Mutating a minibinder against a Clostridium immunoglobulin-like domain-containing protein

A tryptophan in one of the target's loops stood out in the starting model, with side chains from a loop and two helices of the binder gathered around it. The target was an immunoglobulin-like domain-containing protein from Clostridium, possibly a single domain of it, and the binder was a helical minibinder of 67 residues. Every structure and binding outcome here came from prediction, with nothing measured.

Target sequence: MTGVKDQTVKLGSTFNPLSGVKATDKEDGDLTSAIRVTGSVDTSKAGVYKLTYTVVDKDGGKAEASCNITVEDQKYPTYDSKTIYTGGDIVVYNGETYKCKWWTQGEIPGASEWGAWEKIS

Starting binder: SVYMMIKELKREIDRELPREAAEIAKRSMDLHKETLKAQGEDSEESLMEMLKIHRKRFEEVKKKARQ

Modelled complex:
Amino acid sequence: MTGVKDQTVKLGSTFNPLSGVKATDKEDGDLTSAIRVTGSVDTSKAGVYKLTYTVVDKDGGKAEASCNITVEDQKYPTYDSKTIYTGGDIVVYNGETYKCKWWTQGEIPGASEWGAWEKIS
Amino acid sequence: SVYMMIKELKREIDRELPREAAEIAKRSMDLHKETLKAQGEDSEESLMEMLKIHRKRFEEVKKKARQ
């Protein structure tokens, strides 16, 4: 089983636990689709998450690997399109940090040159 | 009245800013006003403070539009 390794991701990022993970068996071939993942990563919450990957071939042979996924601590909340933001509010969106200059709701940070969001990262 | 002052600021925004900027500015002020109303905090004093904030924003955006 390959591709299982410790990783660090940013708070609020997208994480796919199966990305780059493969399993092969000389007799049974590609078992990548049979890999099961125990544990989960909540990328909205800083911390260390353990993932355990298991696969069982048709002969009952087992392979197991584990890794730790660290979600970085950051001091600003993730952007939420339903929240009304006001002057001075700071959010993280798409890995970048933005400061709100005035009242806005549902405005994608950075989408308009006339918008409320100023990139500060 | 404070409501006449709101109307006048919106007129200035429409006159002085590019169309996209004007719409964003007016929507922002309307959102602020509706938020105050929903919280029961739409006193004349609060609406005057709102106008001060949005007047300052208008002047900053107008300066940017003239660059």
């Amino acid at each position: 089983m390959t591709g299982v390794k410790d990783q660090t991701v940013k708070l609020g990022s997208t994480f796919n636990p199966l990305s780059g993970v493969k399993a092969t068996d000389k007799e049974d071939g590609d078992l990548t689709s049979a890999i099961r993942v125990t544990g989960s990563v909540d990328t909205s919450k800083a911390g260390v998450y353990k993932l355990t990957y298991t696969v069982v071939d048709k002969d009952g042979g087992k392979a197991e690997a584990s890794c730790n996924i660290t979600v970085e601590d950051q001091k600003y909340p993730t952007y939420d399109s339903k929240t009304i933001y006001t002057g001075g509010d700071i959010v993280v969106y798409n890995g970048e940090t933005y400061k709100c200059k005035w009242w806005t709701q549902g405005e994608i940070p950075g989408a308009s040159e006339w918008g409320a969001w100023e990139k500060i990262s | 009245s404070v409501y006449m002052m709101i109307k006048e600021l919106k007129r200035e925004i429409d006159r002085e800013l590019p169309r996209e900027a004007a719409e964003i500015a007016k929507r922002s002020m309307d959102l602020h006003k509706e938020t105050l109303k929903a919280q029961g905090e739409d006193s004349e004093e609060s609406l005057m403070e709102m106008l001060k904030i949005h007047r300052k924003r208008f002047e900053e955006v107008k300066k940017k539009a003239r660059q």

That tryptophan, W114, shared a site made of loops with two others, W102 and W103. Binder P18, in a loop, lay against W114, as did E20, A21 and I24 of helix 2 and V61, K64 and A65 of helix 3. Farther along helix 2, S28, L31 and H32 met target W103, while R57 of helix 3 rested on target W102. Each mutant was compared with its parent, the best design up to that point, and all mutations were in the binder.

The first mutant combined A21E and R57Y, replacing the alanine against target W114 and the arginine against target W102. Predicted affinity fell, and the starting design remained the parent. The mutant could not be placed reliably on the target. A charged glutamate may have fitted poorly beside the tryptophan ring, but its effect could not be separated from that of the tyrosine.

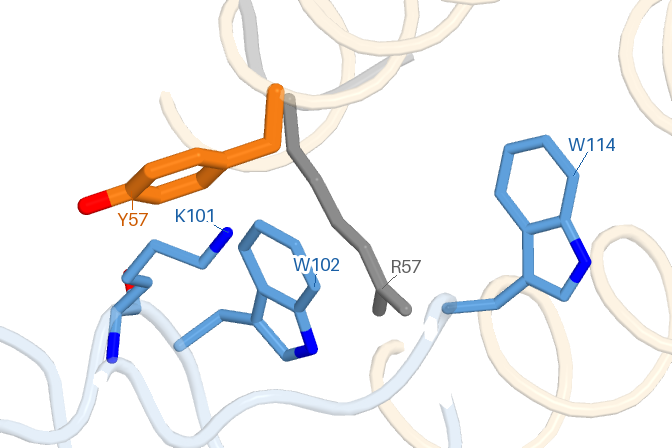
R57Y overlaid on the parent's pose near target K101, W102 and W114, with the old side chain gray, the new one orange and target residues blue. Each close-up shows one of several predicted models, with close polar atoms joined by dashes; a bond that most other predictions lack is treated as absent in the text.

A21L changed the same alanine alone, again at its contact with target W114. Predicted binding was weaker, and the mutation was dropped. No dependable model of the complex emerged. Leucine is hydrophobic like alanine but much larger, so the likely problem was a shortage of room.

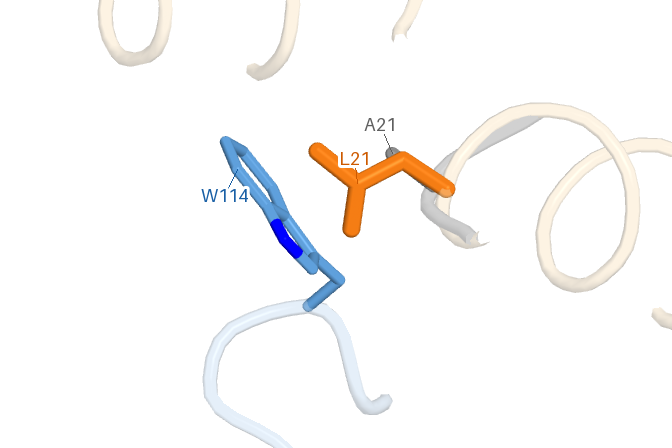
A21L superimposed on the parent's pose beside target W114.

R27N replaced a helix 2 arginine that only grazed target Q105. Predicted affinity was essentially unchanged, and the parent was retained. The asparagine had no consistent contact with the target, which suggested that this position contributed little.

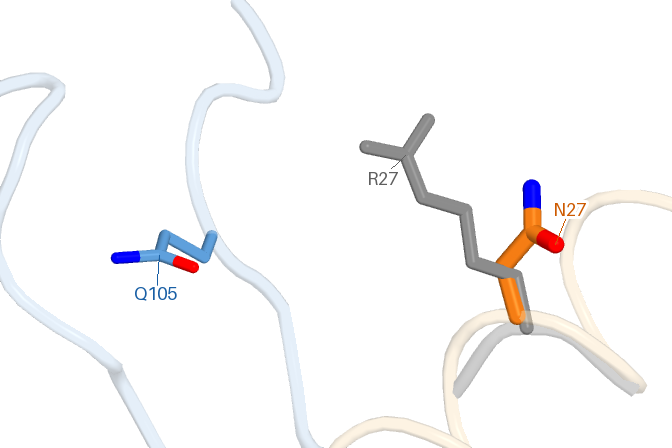
R27N and target Q105.

L31I altered a helix 2 leucine lying against target I84, W103, T104 and Q105. The result was a predicted gain, and this mutant became the parent. Isoleucine touched the same residues, so the contacts did not explain the difference. Branching closer to the backbone may simply have given a better fit.

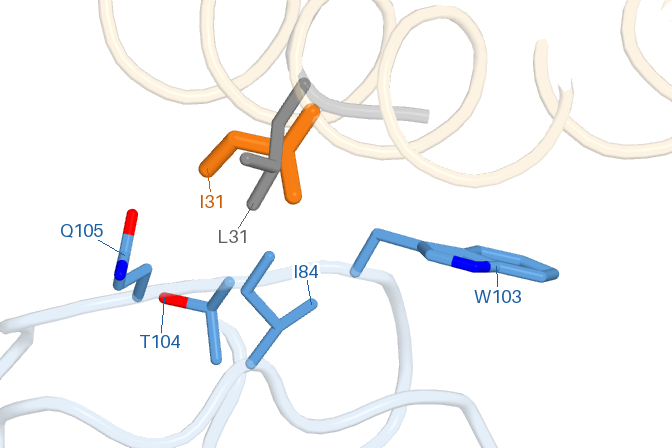
L31I among target I84, W103, T104 and Q105.

In E20L, the outgoing glutamate had hydrogen-bonded to target S112 and leaned on target W114. Predicted affinity fell sharply, so E20 stayed. The mutant's position on the target was uncertain. A leucine side chain can cover an aromatic ring but cannot accept a hydrogen bond, and the link to the serine had probably helped to locate this end of helix 2.

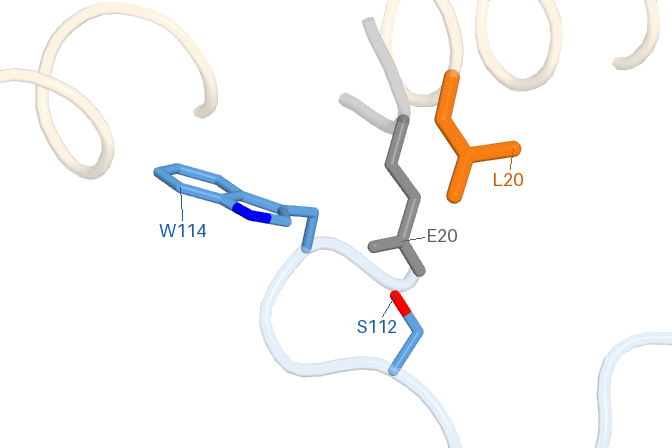
E20L with target S112 and W114.

The next mutant paired A21V with V61H, at residues that met target W114 from different helices. The pair was predicted to diminish binding and was set aside. There was no trustworthy pose to inspect. Every larger residue tried at position 21 had accompanied a loss, consistent with a tight space, although the polar histidine could also have been responsible here.

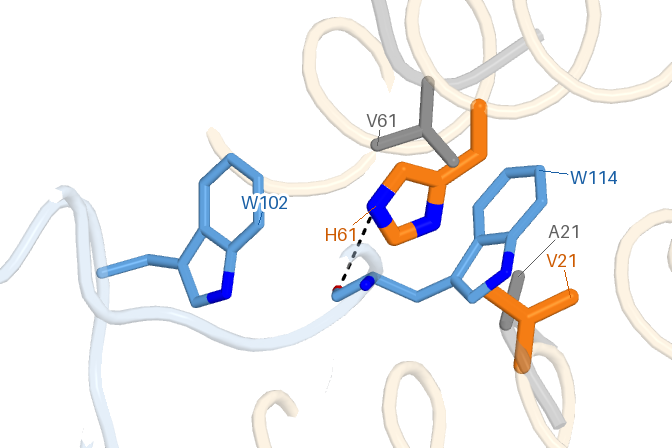
V61H and A21V near target W102 and W114.

I53D put aspartate in place of a helix 3 isoleucine that, in the current parent, rested on target W103. Predicted affinity rose, and the mutation was carried forward. The aspartate itself made no lasting target contact, but binder H32 gained a hydrogen bond to W103 and binder T35 came against the same residue. Removing the bulky isoleucine may have let that tryptophan settle against helix 2, an indirect benefit.

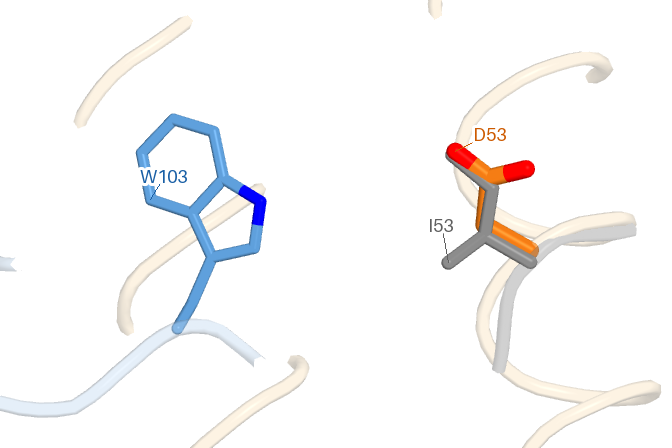
I53D beside target W103.

I24N and S28I were made together in helix 2. I24 had touched target W114 and G115, and S28 had hydrogen-bonded to the backbone of target W103. Predicted binding was stronger, and both entered the parent. N24 hydrogen-bonded to target E107, while I28 lay against target W103 and E107. Elsewhere, binder E60 reached target W102, and binder I31 lost touch with target I84, T104 and Q105. The binder seemed to have shifted, perhaps because a larger nonpolar surface against W103 outweighed the serine's hydrogen bond, but neither mutation was tested alone on that parent.

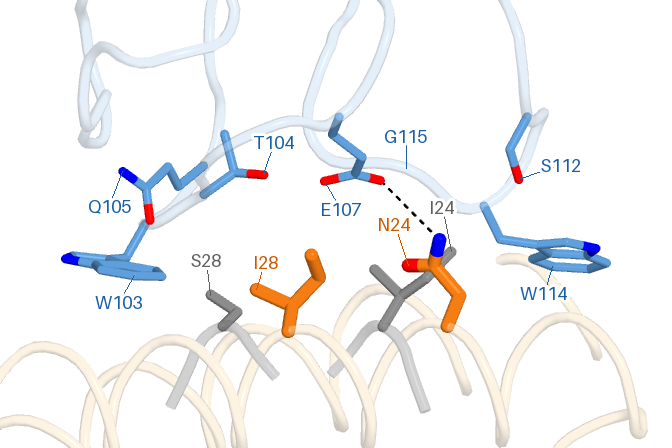
I24N and S28I with target W103, T104, Q105, E107, S112, W114 and G115.

E60Y changed the helix 3 glutamate that had just come into contact with target W102. Predicted affinity held about level, and the mutation was not adopted. The tyrosine lay along target K101 and W102, and binder T35 gained a hydrogen bond to target Q105. However, binder K64 now sat near target K101, and repulsion between the positive charges may have offset the added contacts.

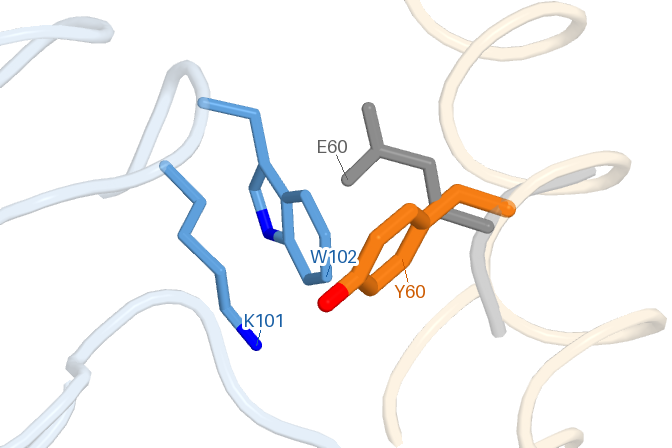
E60Y next to target K101 and W102.

R57Y was then tried alone. In this parent the arginine lay on target W102 and formed a salt bridge with target E107. Predicted affinity decreased, and R57 was kept. Tyrosine preserved the contact with W102 but lost the salt bridge, and the hydrogen bond from binder N24 to E107 disappeared too. An aromatic ring apparently replaced only the packing role of arginine, leaving the target's carboxylate without its partner.

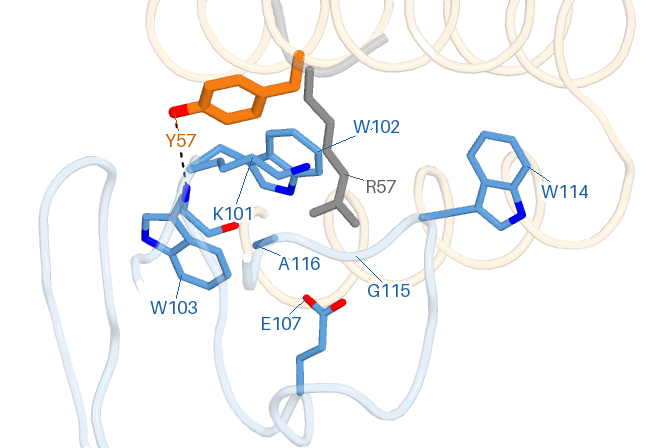
R57Y with surrounding target residues, including W102, E107 and W114.

K64R and A65L changed neighbors near the end of helix 3. Both original residues touched target W114, and the lysine also hydrogen-bonded to the backbone of target E113. A large predicted loss followed, and neither was retained. R64 kept the backbone bond but left W114 and sat close to the like charge of target K101. L65 still touched W114 and binder R57 gained a bond to its backbone, while binder P18 lost contact with it. Charge repulsion, crowding by the leucine, or both could have disturbed the cluster around that tryptophan.

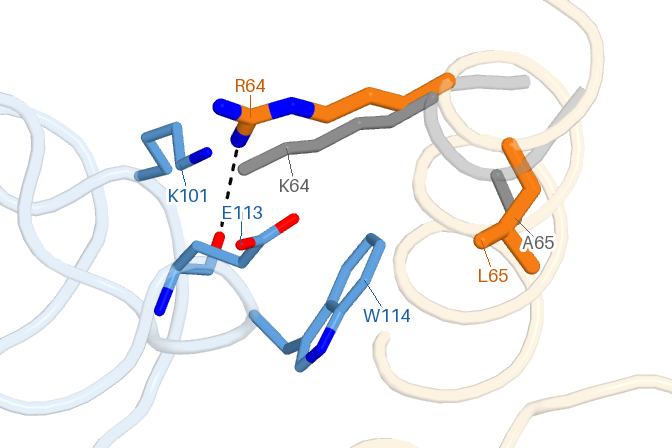
K64R and A65L with target K101, E113 and W114.

V61F enlarged a helix 3 valine that by now contacted both target W102 and W114. Predicted binding was much weaker, and the parent stood. The prediction gave no reliable bound arrangement, so the cause was unclear. Possibly the interface, as arranged in this parent, could not accommodate a phenyl ring.

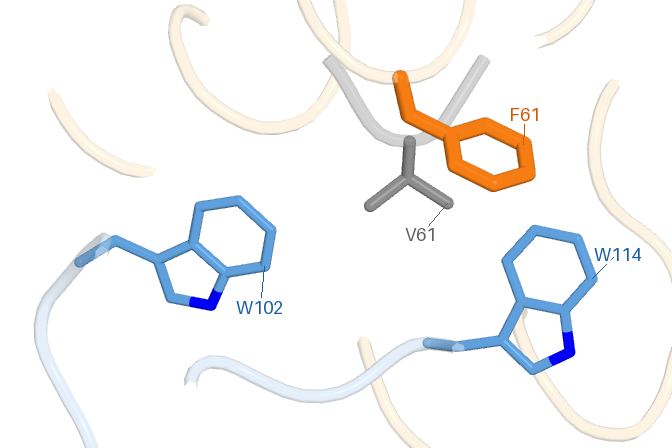
V61F overlaid on the parent's pose with target W102 and W114.

The following mutant combined N24I and E60Y. The asparagine had hydrogen-bonded to target E107, and the glutamate had rested on target W102. Predicted affinity increased, making this the new parent. The restored I24 only brushed target E107, S112 and W114, while Y60 lay against target K101 and W102. Since E60Y alone had been neutral on the same parent, the gain seemed to require N24I, either by itself or in concert with the tyrosine. The asparagine's hydrogen bond was evidently dispensable.

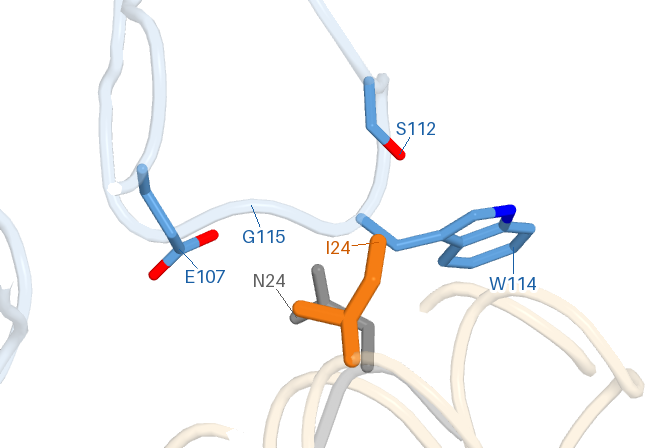
N24I near target E107, S112, W114 and G115.

R57K exchanged one positive residue for another at the contact with target W102 and the salt bridge to target E107. It was predicted to diminish binding greatly and was discarded. The mutant had no well-defined placement on the target. Taken with R57Y, this suggested that neither charge nor a flat surface sufficed alone. Arginine's guanidinium group offers both, and can lie on a ring while pairing with a carboxylate.

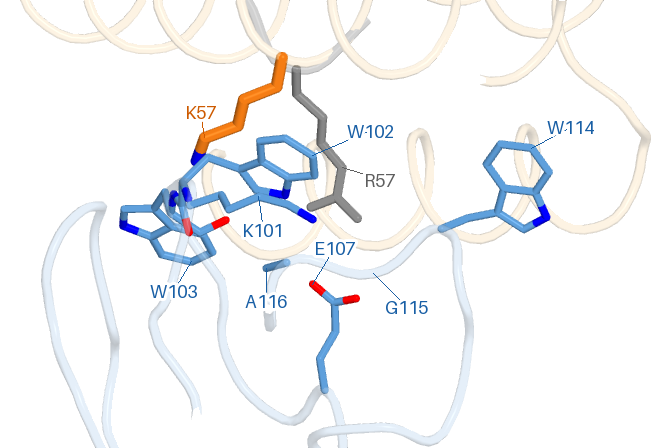
R57K superimposed on the parent's pose among target residues including W102, E107 and W114.

K64G removed the side chain of the lysine that lay along target W114 and bonded to the backbone of target E113. Predicted affinity fell, so the lysine remained. Glycine made only glancing contact with W114, and the hydrogen bond was gone. Those losses were the likely cause, perhaps compounded by glycine's tendency to loosen a helix.

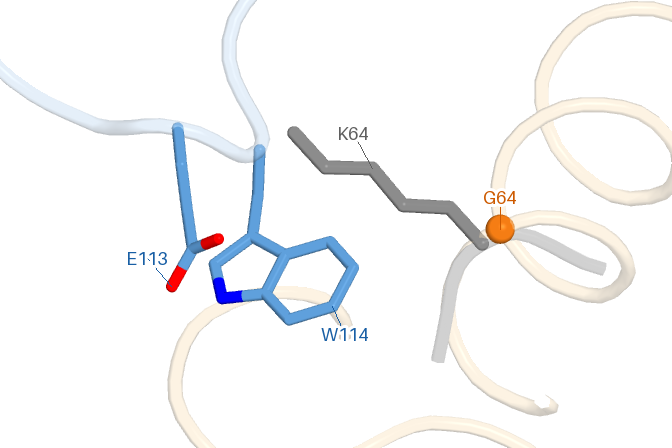
K64G beside target E113 and W114.

Y60I replaced the tyrosine spanning target K101 and W102. Predicted binding was about the same, and the parent kept Y60. Isoleucine maintained contact with W102 but did not reach K101. As with the earlier single change from glutamate, position 60 appeared tolerant of quite different side chains.

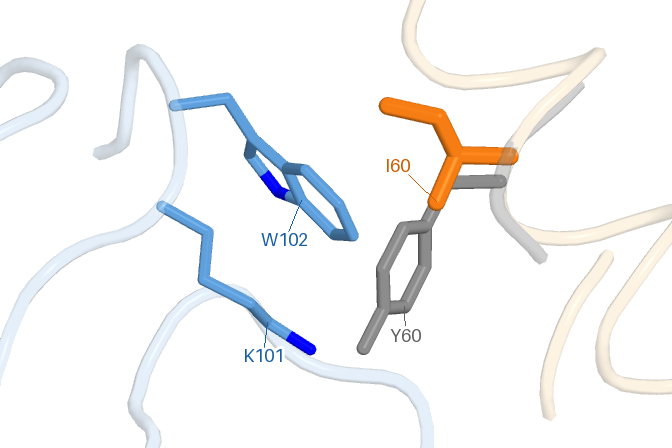
Y60I with target K101 and W102.

H32N changed the helix 2 histidine that both pressed against target W103 and hydrogen-bonded to it. This gave a predicted loss and was not carried forward. Asparagine still touched W103 but made no hydrogen bond. Although polar, it probably lacked the reach or geometry of the imidazole ring.

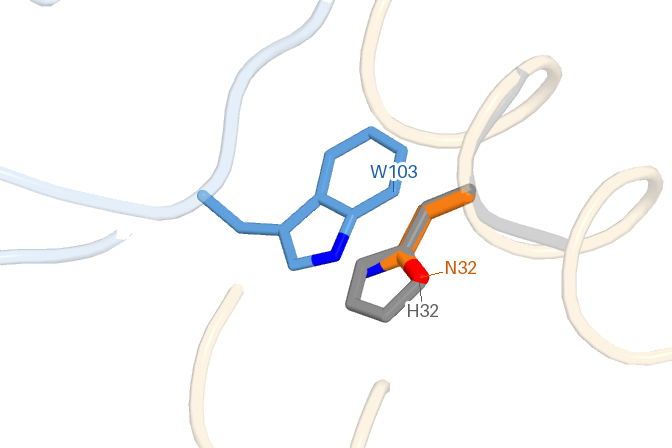
H32N next to target W103.

V61F was tried again, now in a parent carrying I24 and Y60, where the valine still touched target W102 and W114. This time it was predicted to boost binding, and it joined the parent. F61 contacted both tryptophans and target G115. Binder I28 also reached target T104, binder D53 met target W102, and binder R57 hydrogen-bonded to the backbone of target W114. The ring plausibly filled space between the tryptophans and seated the binder more closely. Only N24I and E60Y distinguished this parent from the one in which V61F had caused a large predicted loss, so one or both had changed its effect, though the contacts did not show how.

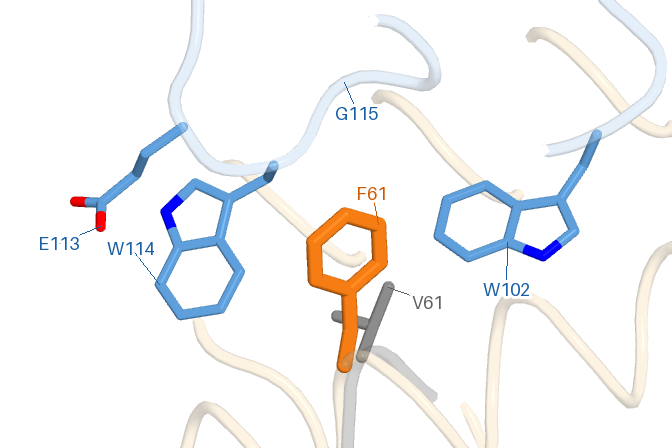
V61F among target W102, E113, W114 and G115.

Y60I and F61K were then combined. Y60 had lain against target K101 and W102, with a hydrogen bond to K101, and F61 had touched target W102, W114 and G115. Predicted affinity decreased steeply, and the parent was unchanged. No convincing pose was found. Placing a charged lysine in a snug aromatic space seemed the likelier cause, since Y60I had been neutral earlier, but that test had preceded the arrival of F61 and did not settle the matter.

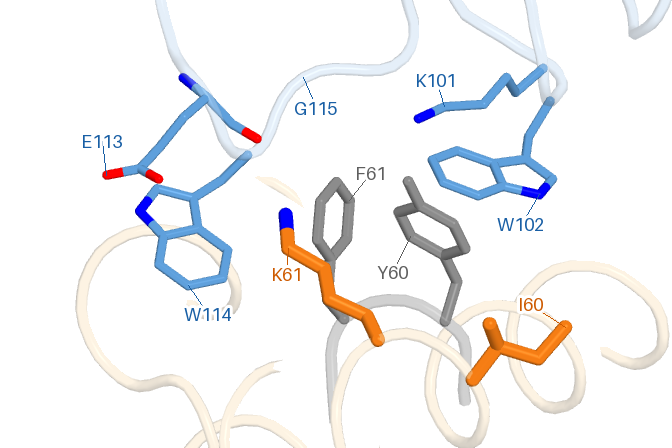
F61K and Y60I overlaid on the parent's pose with target K101, W102, E113, W114 and G115.

The best design overall was the second V61F mutant. It differed from the start by S28I, L31I, I53D, E60Y and V61F, position 24 having returned to isoleucine. Its predicted binding was far stronger than that of the starting design, and its interface was modelled with confidence. In that model, binder D53 also hydrogen-bonded to the backbone of target W103, and binder K64 formed a salt bridge with target E113.

Final binder: SVYMMIKELKREIDRELPREAAEIAKRIMDIHKETLKAQGEDSEESLMEMLKDHRKRFEYFKKKARQ

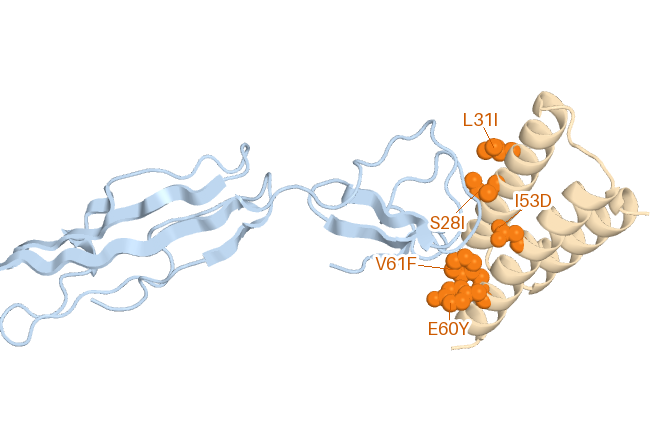
The whole final complex, with the target pale blue, the binder pale orange and side chains that differ from the start as orange spheres.

Overall, the predictions favored a binder that covered the target's W102, W103 and W114 with closely fitting side chains and made polar bonds around them. At target W114, that meant a small alanine at binder position 21, with P18 and A65 alongside, a glutamate at 20 to bond to target S112, and a lysine at 64 to reach target E113. At target W103, the favored set was isoleucine at 28 and 31, a hydrogen-bonding histidine at 32, T35 nearby, and aspartate over isoleucine at 53. At target W102, arginine at 57 supplied both packing and a salt bridge to target E107. Phenylalanine at 61 bridged target W102 and W114, but was favored only in the parent carrying I24 and Y60. Binder positions 27 and 60 tolerated the single changes tried.

The predictions argued against enlarging binder position 21, removing the hydrogen-bonding groups of E20, H32 or K64, and replacing R57, even with lysine. With less certainty, because the mutations came in pairs, they also disfavored a polar or charged residue at 61 and added bulk at 64 and 65.